# Shaping a nanobody against a pyridoxamine 5'-phosphate oxidase domain protein

A tryptophan in a loop offers a binder both a broad ring to lean against and a backbone to hydrogen-bond with. It belongs to our target, a pyridoxamine 5'-phosphate oxidase N-terminal domain-containing protein from Acidobacteriota.

Target sequence: MSNPMPPEIHGQKYICLTTFRKSGAGVSTPVWFGEDAGKVYVMTRSDSGKYKRLRNNPQVQIAACTIRGKIKGPQFPATVRILPSEDWLHAKQTIHRKYWLARVPFLWSKNNVYLEIVVRDTQTS

Starting nanobody: QLQLVESGGGLVQAGGSLRLSCTASGSTRVMGWFRQGPGKEREFVASIDVKTGRTYYADSVKGRFTISRDNAKNTLYLQMNSLKSEDTAVYYCAAVREIRDYAGEDHWGKGTRVTVSS

A model of the two together, with the target as the first chain:
């Protein structure tokens, strides 16, 4: 069976993605996300601070939030995989079918990369 | 909260023209038009970047529809020419006030009905 999506994340409009500096300090940003088969997909820039932090530490937290970053539910520890380019189309499609603005090409930079996020199962730890 | 009010819908003969308007109650970053025909899912029609004026159209309307904006009036327009029966739909104005790093909150009008008769 696939890893289940927490019901508090499933179907939500935004998640707050918290990435961590080497110091352990968290940096939280609201993001759009796609869903498929229990996985979360996020688009970001390859020149972003979150991308740099993820290259050092792929362990993150996610929570449902408002667009302004107000947390709406529990925090879930999760692991990020920076996707290789052959996996980008699927991730992109999960986001594009959910958010019409993502499909408007003049709004977005050309240095996009995609992240795959899987919630860690806390019941086994 | 941002409010969007559409107007200009009505009954028109095939081959005719209509102009839709949408007035926003506050500032916007991107505006656009969507439509939902009978028994169909809502589909994208056109969008405009308020800051740059750049436009993007669905293939089904390219060449027939023109999106534009009057910045002084905070009003979005859709000029619809060479109308076809398949253009019959409720047309919705949509807008986003701001775009953050790959996130934005969309707002929707209540829609205006366009009926194209043969």
């Amino acid at each position: 069976m696939s890893n289940p999506m927490p019901p508090e994340i499933h179907g939500q409009k935004y998640i707050c993605l918290t990435t961590f500096r080497k110091s352990g300090a968290g940096v939280s940003t609201p993001v759009w996300f796609g869903e498929d088969a229990g996985k979360v997909y996020v688009m970001t820039r390859s020149d972003s601070g979150k991308y740099k932090r993820l290259r050092n530490n792929p362990q993150v937290q996610i929570a449902a939030c408002t667009i302004r970053g107000k947390i709406k539910g529990p925090q879930f520890p999760a692991t990020v995989r920076i996707l290789p380019s052959e996996d980008w189309l699927h991730a992109k499609q999960t986001i594009h079918r959910k958010y019409w603005l993502a499909r408007v090409p003049f709004l977005w930079s050309k240095n996009n990369v995609y992240l795959e996020i899987v919630v860690r199962d806390t019941q086994t730890s | 909260q941002l409010q969007l009010v559409e107007s200009g819908g009505g009954l028109v003969q095939a081959g005719g023209s209509l102009r839709l308007s949408c007035t926003a109650s506050g500032s916007t970053r991107v505006m656009g038009w969507f439509r939902q025909g009978p028994g169909k899912e809502r589909e994208f029609v056109a969008s405009i970047d308020v800051k740059t004026g750049r436009t993007y159209y669905a293939d089904s309307v390219k060449g027939r529809f023109t999106i534009s904006r009057d910045n002084a009036k905070n009003t979005l327009y859709l000029q619809m020419n060479s109308l076809k029966s398949e253009d019959t739909a409720v047309y919705y104005c949509a807008a986003v006030r701001e775009i953050r790093d790959y996130a934005g909150e969309d707002h929707w009008g209540k829609g205006t009905r366009v009926t194209v008769s043969s």

Numbering runs sequentially along each chain, not by an antibody scheme. The tryptophan is target Trp32, and the binder's CDR3 loop lies against it, reaching toward target Lys13 and Lys50. The body of the nanobody meets a hydrophobic target stretch from Trp100 to Leu107.

All structures and outcomes here are computed, and none is measured at the bench. Each candidate is made from, and compared with, the baseline, meaning the best design so far.

## Candidate 1: Y102N

Binder Tyr102 shares a backbone hydrogen bond with target Trp32, rests against Met43, Thr44, Arg45 and Trp108, and hydrogen-bonds to Ser109 and Asn112. What happens when it becomes asparagine?

Result: The ranking hardly moves, and the baseline stays. Asn102 keeps target Met43, Trp108 and Asn112, while binder Arg100 gains a hydrogen bond to the backbone of target Ile67. The ring seems dispensable despite its many neighbours.

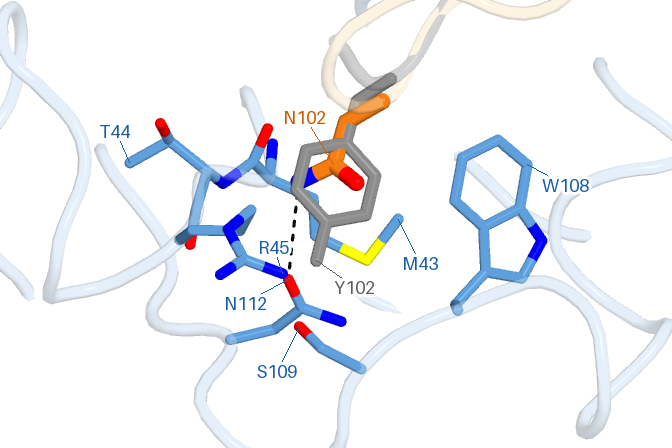
Y102N near target Met43, Arg45, Trp108 and Asn112, with the old side chain gray, the new one orange and target residues blue. In every panel, a dashed line is a polar contact in that particular model; the discussion ignores those that don't recur across predictions.

## Candidate 2: R29N, R54Q, V96D

Binder Arg29 and Arg54 have no consistent partner, whereas Val96 touches target Leu101. What if the arginines become amides and the valine an acid?

Result: The candidate ranks lower and is dropped. The calculation cannot place it reliably. A charge beside leucine is a plausible cause, but the substitutions are not tested separately.

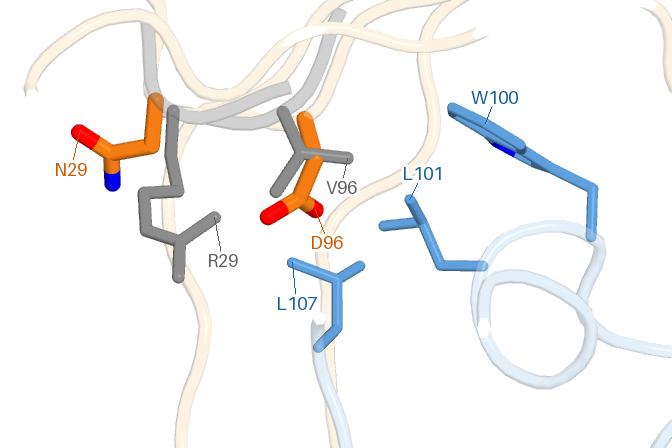
V96D and R29N, with target Trp100, Leu101 and Leu107.

## Candidate 3: A103D

Binder Ala103 sits against target Val31 and Trp32. How does aspartate fare here?

Result: It is disfavored by the calculation, so alanine remains. No dependable pose emerges. A carboxylate would probably have to shed water against these nonpolar residues with little in return.

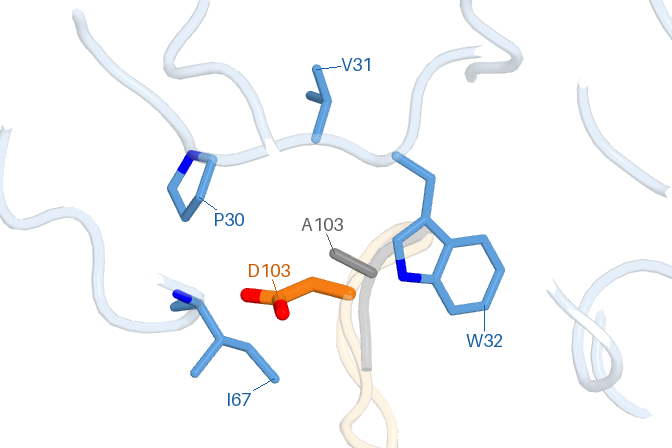
A103D beside target Pro30, Val31, Trp32 and Ile67.

## Candidate 4: I48L

Binder Ile48 only grazes target Phe106. Does its isomer leucine make a difference?

Result: The two rank about level, leaving the baseline unchanged. Leu48 makes no lasting target contact, which suggests a peripheral position.

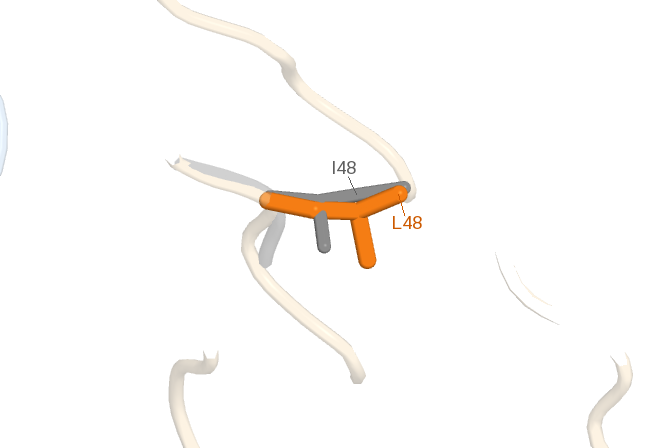
I48L, with the old binder laid onto the new pose and no target residue near enough to draw.

## Candidate 5: R29M, G104Y, D106Y

Binder Arg29 lacks a regular partner, the Gly104 backbone hydrogen-bonds to target Tyr14 and Trp32, and binder Asp106 forms a salt bridge with target Lys13. What do a methionine and two tyrosines bring?

Result: The modelled interface deteriorates, and the set is discarded. With no trustworthy pose, we can only suspect crowding at 104 or loss of the salt bridge.

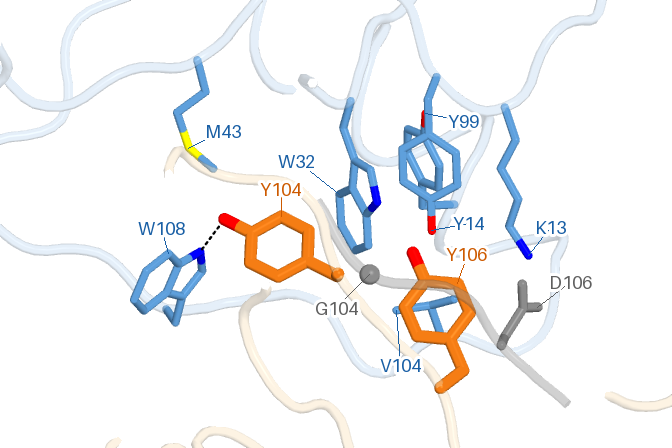
D106Y and G104Y, with target residues including Lys13, Tyr14 and Trp32.

## Candidate 6: G104A

Binder Gly104 meets target Tyr14 and Trp32 through its backbone alone. What does adding a methyl group do?

Result: The candidate ranks higher and becomes the baseline. Ala104 retains the hydrogen bonds and now presses on target Trp32. Binder Ala94, Ile99 and Ala103 pick up target Trp100, Leu101 and Tyr14 respectively, though binder Tyr102 loses its bond to target Ser109. The methyl likely fills a small gap and steadies the loop.

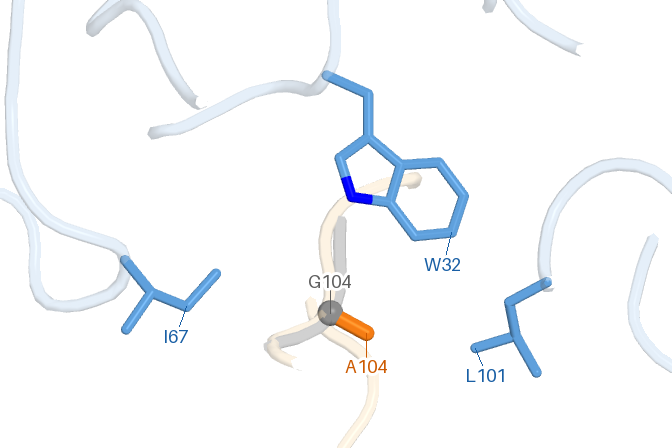
G104A with target Trp32, Ile67 and Leu101.

## Candidate 7: I48F

Binder Ile48 lies just within reach of target Phe106. How does an aromatic ring compare?

Result: There is no appreciable change, and the substitution is not kept. Phe48 finds no stable partner, and binder Ala103 loses target Tyr14. Position 48 again looks marginal.

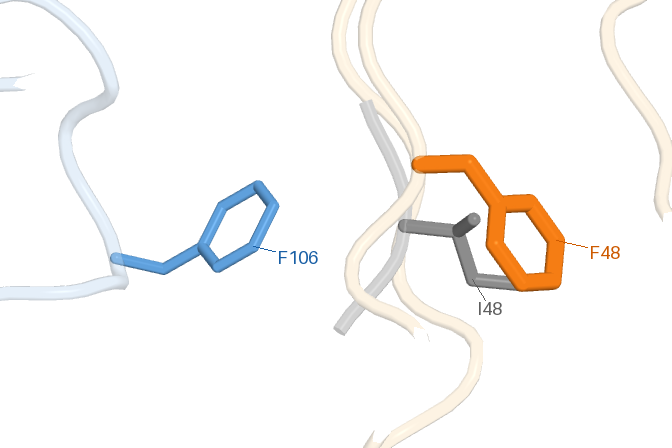
I48F with target Phe106.

## Candidate 8: I48L, D49S, Y102G

Binder Ile48 brushes target Phe106, and binder Asp49 rests against it. Binder Tyr102 contacts target Trp32, Met43, Arg45, Trp108 and Asn112. What follows from leucine, serine and glycine in their places?

Result: The modelled interface improves, and all three substitutions enter the baseline. Gly102 keeps only the backbone bond to target Trp32, while Leu48 and Ser49 have no persistent contacts. The pose shifts, bringing binder Phe34, Arg42 and Ser47 onto target Leu101, Trp100 and Phe106 respectively. Binder Val30, Arg54 and Tyr56 let go of target Leu101, Phe106 and Pro105.

Removing the ring, or the charge beside target Phe106, may let the nanobody settle differently. I48L alone was neutral earlier, but the credit cannot be assigned further.

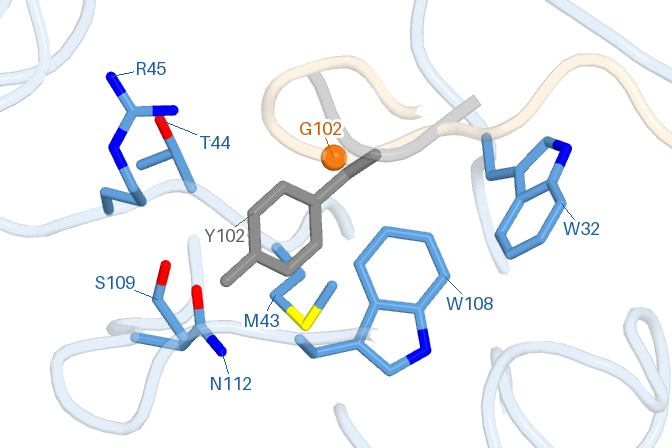
Y102G with target residues including Trp32, Met43, Arg45 and Trp108.

## Candidate 9: R97P

Binder Arg97 lies near target Arg68, positive beside positive. What is the effect of an uncharged proline?

Result: The calculation disfavors it, and arginine stays. Pro97 does not engage the target. Binder Ser49 and Tyr56 gain target Phe106 and Pro105, while binder Ala103 loses target Tyr14. Proline's constrained backbone may distort the loop enough to outweigh any relief from repulsion.

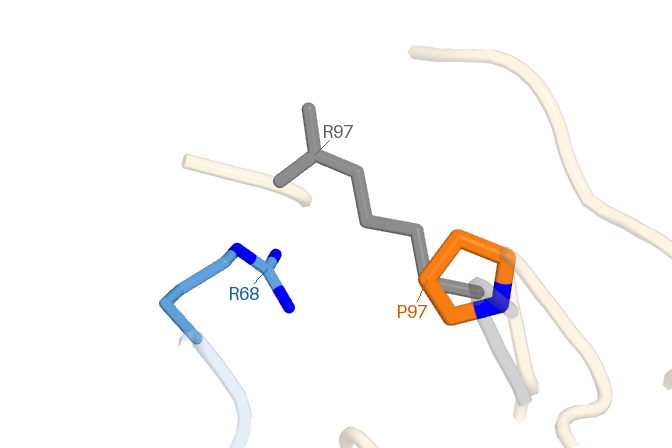
R97P near target Arg68.

## Candidate 10: A104Y

Binder Ala104 touches target Trp32 and Trp108, with a backbone bond to Tyr14. How does tyrosine do among these aromatics?

Result: It ranks far lower and is rejected. Tyr104 makes backbone bonds to target Tyr14 and Trp32 and lies against Trp32 and Met43, but the pose moves. Binder Glu98 gains a salt bridge to target Arg45, while binder Arg42, Ile99 and Arg100 lose target Trp100, Trp108 and Ile67. The space apparently suits a methyl, whereas a ring displaces the binder.

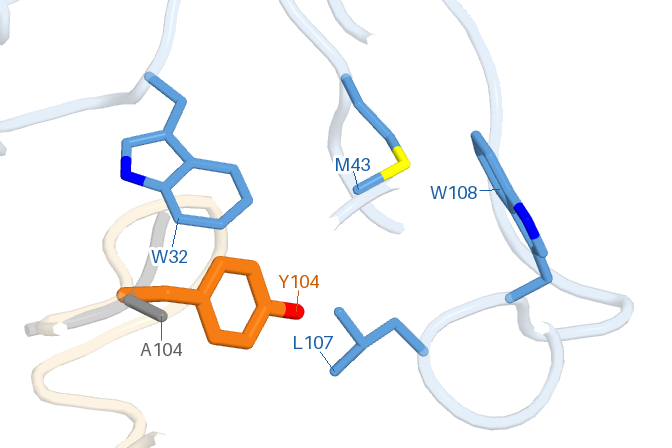
A104Y with target Trp32, Met43, Leu107 and Trp108.

## Candidate 11: D101Q

Binder Asp101 forms salt bridges with target Arg45 and Lys50, and hydrogen-bonds to Thr44 and the Arg45 backbone. What changes with glutamine?

Result: The modelled interface deteriorates sharply, so aspartate is retained. Gln101 touches target Arg45 and Ser48 and makes a backbone bond to Lys50, but the salt bridges and original hydrogen bonds vanish. This positive patch appears to need a short, negative side chain.

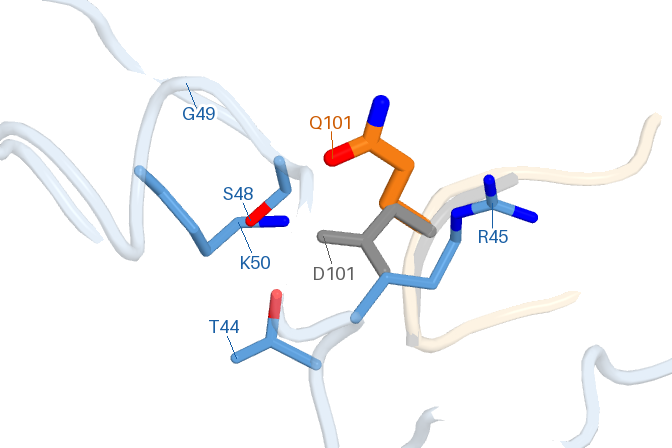
D101Q with target Thr44, Arg45, Ser48 and Lys50.

## Candidate 12: Y56F, D101Y, G102Y

Binder Tyr56 leans on target Phe106, binder Asp101 engages target Thr44, Arg45 and Lys50, and binder Gly102 bonds to the target's Trp32 backbone. What if they become phenylalanine, tyrosine and tyrosine?

Result: The set is strongly disfavored and left behind. In a shifted pose, Phe56 touches target Pro105 and Phe106, and binder Tyr102 recovers its earlier packing, but Tyr101 reaches only target Thr29. The salt bridge from binder Glu105 to target Arg68 also goes. Given D101Q, losing the aspartate is the leading suspect.

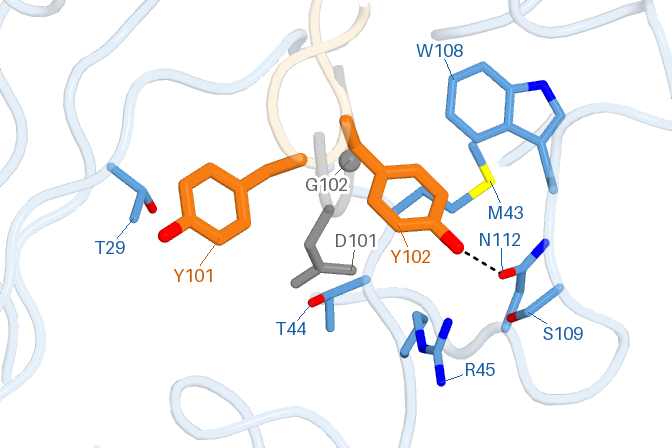
G102Y and D101Y, with target residues including Thr29, Met43, Arg45 and Trp108.

## Candidate 13: Y56F

Binder Tyr56 meets target Phe106. What does removing just its hydroxyl do?

Result: The ranking is essentially unchanged, and tyrosine stays. Phe56 holds the same contact, so the ring seems sufficient, and Y56F is unlikely to explain the previous outcome.

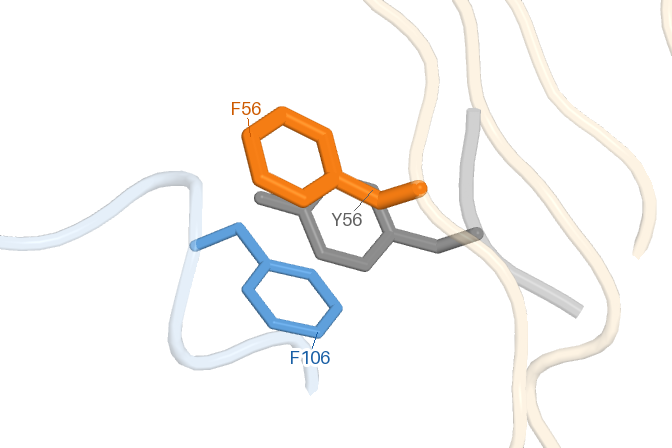
Y56F beside target Phe106.

## Candidate 14: S49E, G102Y, A104G

Binder Ser49 has no settled contact, Gly102 bonds to target Trp32, and binder Ala104 meets target Tyr14, Trp32 and Trp108. What happens with glutamate at 49 and the starting residues at 102 and 104?

Result: The candidate ranks much lower, and the baseline holds. Glu49 lies on target Phe106, binder Tyr102 regains its packing, and Gly104 makes only backbone bonds. Among other changes, binder Phe34 loses target Leu101, and binder Asp101 its bond to target Thr44. This roughly undoes the earlier gains, though no single substitution can be blamed.

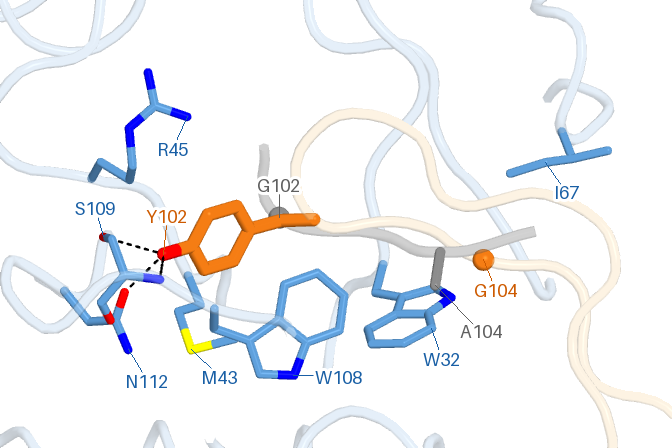
G102Y and A104G, with target residues including Trp32, Met43, Arg45 and Trp108.

## Candidate 15: S47F

Binder Ser47, in the framework, touches target Phe106. How does phenylalanine fare there?

Result: It is favored by the calculation and joins the baseline. Phe47 spans target Leu101, Val104 and Phe106, and the binder's own Trp108 gains target Leu101. A large nonpolar ring probably covers this hydrophobic patch better than a small hydroxyl can.

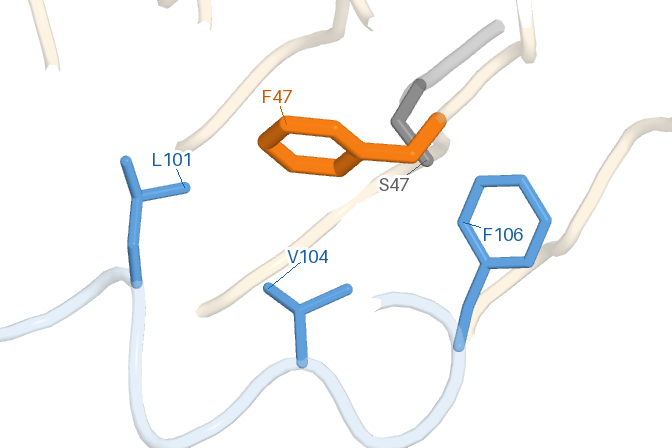
S47F with target Leu101, Val104 and Phe106.

## Candidate 16: E105W

Binder Glu105 rests on target Ile67 and forms a salt bridge with Arg68. What comes of trading it for tryptophan?

Result: It is roughly a tie, so glutamate remains. Trp105 lies against target Ile67 and Arg68, while binder Tyr92, Val96 and Ile99 gain target Trp100, Leu101 and Leu107. Added packing may offset the lost charge pair.

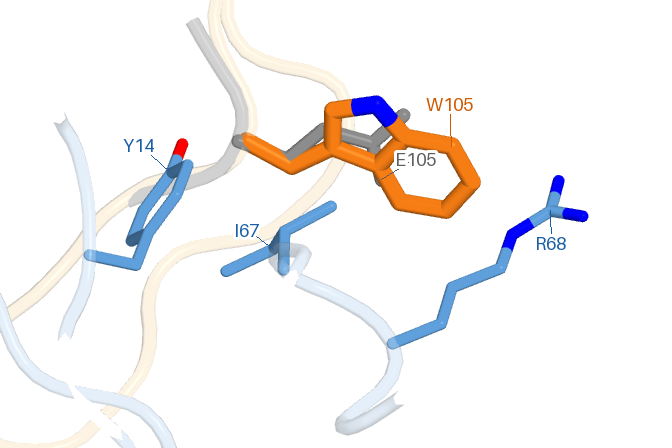
E105W with target Tyr14, Ile67 and Arg68.

## What does this target want?

The best design overall is candidate 15, carrying S47F, I48L, D49S, Y102G and G104A. It ranks far higher than the start, and its interface is predicted with confidence.

Final sequence: QLQLVESGGGLVQAGGSLRLSCTASGSTRVMGWFRQGPGKEREFVAFLSVKTGRTYYADSVKGRFTISRDNAKNTLYLQMNSLKSEDTAVYYCAAVREIRDGAAEDHWGKGTRVTVSS

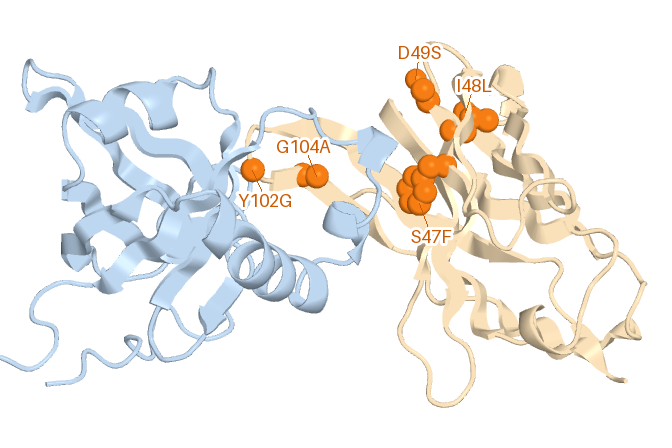
The final complex, with the target pale blue, the binder pale orange and side chains that differ from the start as orange spheres.

In the binder's CDR3, the predictions favor aspartate at 101, facing target Thr44, Arg45 and Lys50, followed by small residues along target Trp32. Binder position 102 makes its backbone bond without a side chain, and alanine suits both 103 and 104. Binder Asp106 pairs with target Lys13, though it is never tested alone.

In the framework, they favor phenylalanine at 47, which joins binder Phe34, Trp108 and an aromatic ring at 56 in covering the target's hydrophobic stretch. Binder positions 48 and 105 tolerate the alternatives tried.

They disfavor removing the acid at binder position 101, adding one at 103, placing a bulky ring at 104 or introducing proline at 97. Acids at 49 and 96, beside nonpolar target residues, also look unwelcome, although that evidence comes only from combined substitutions.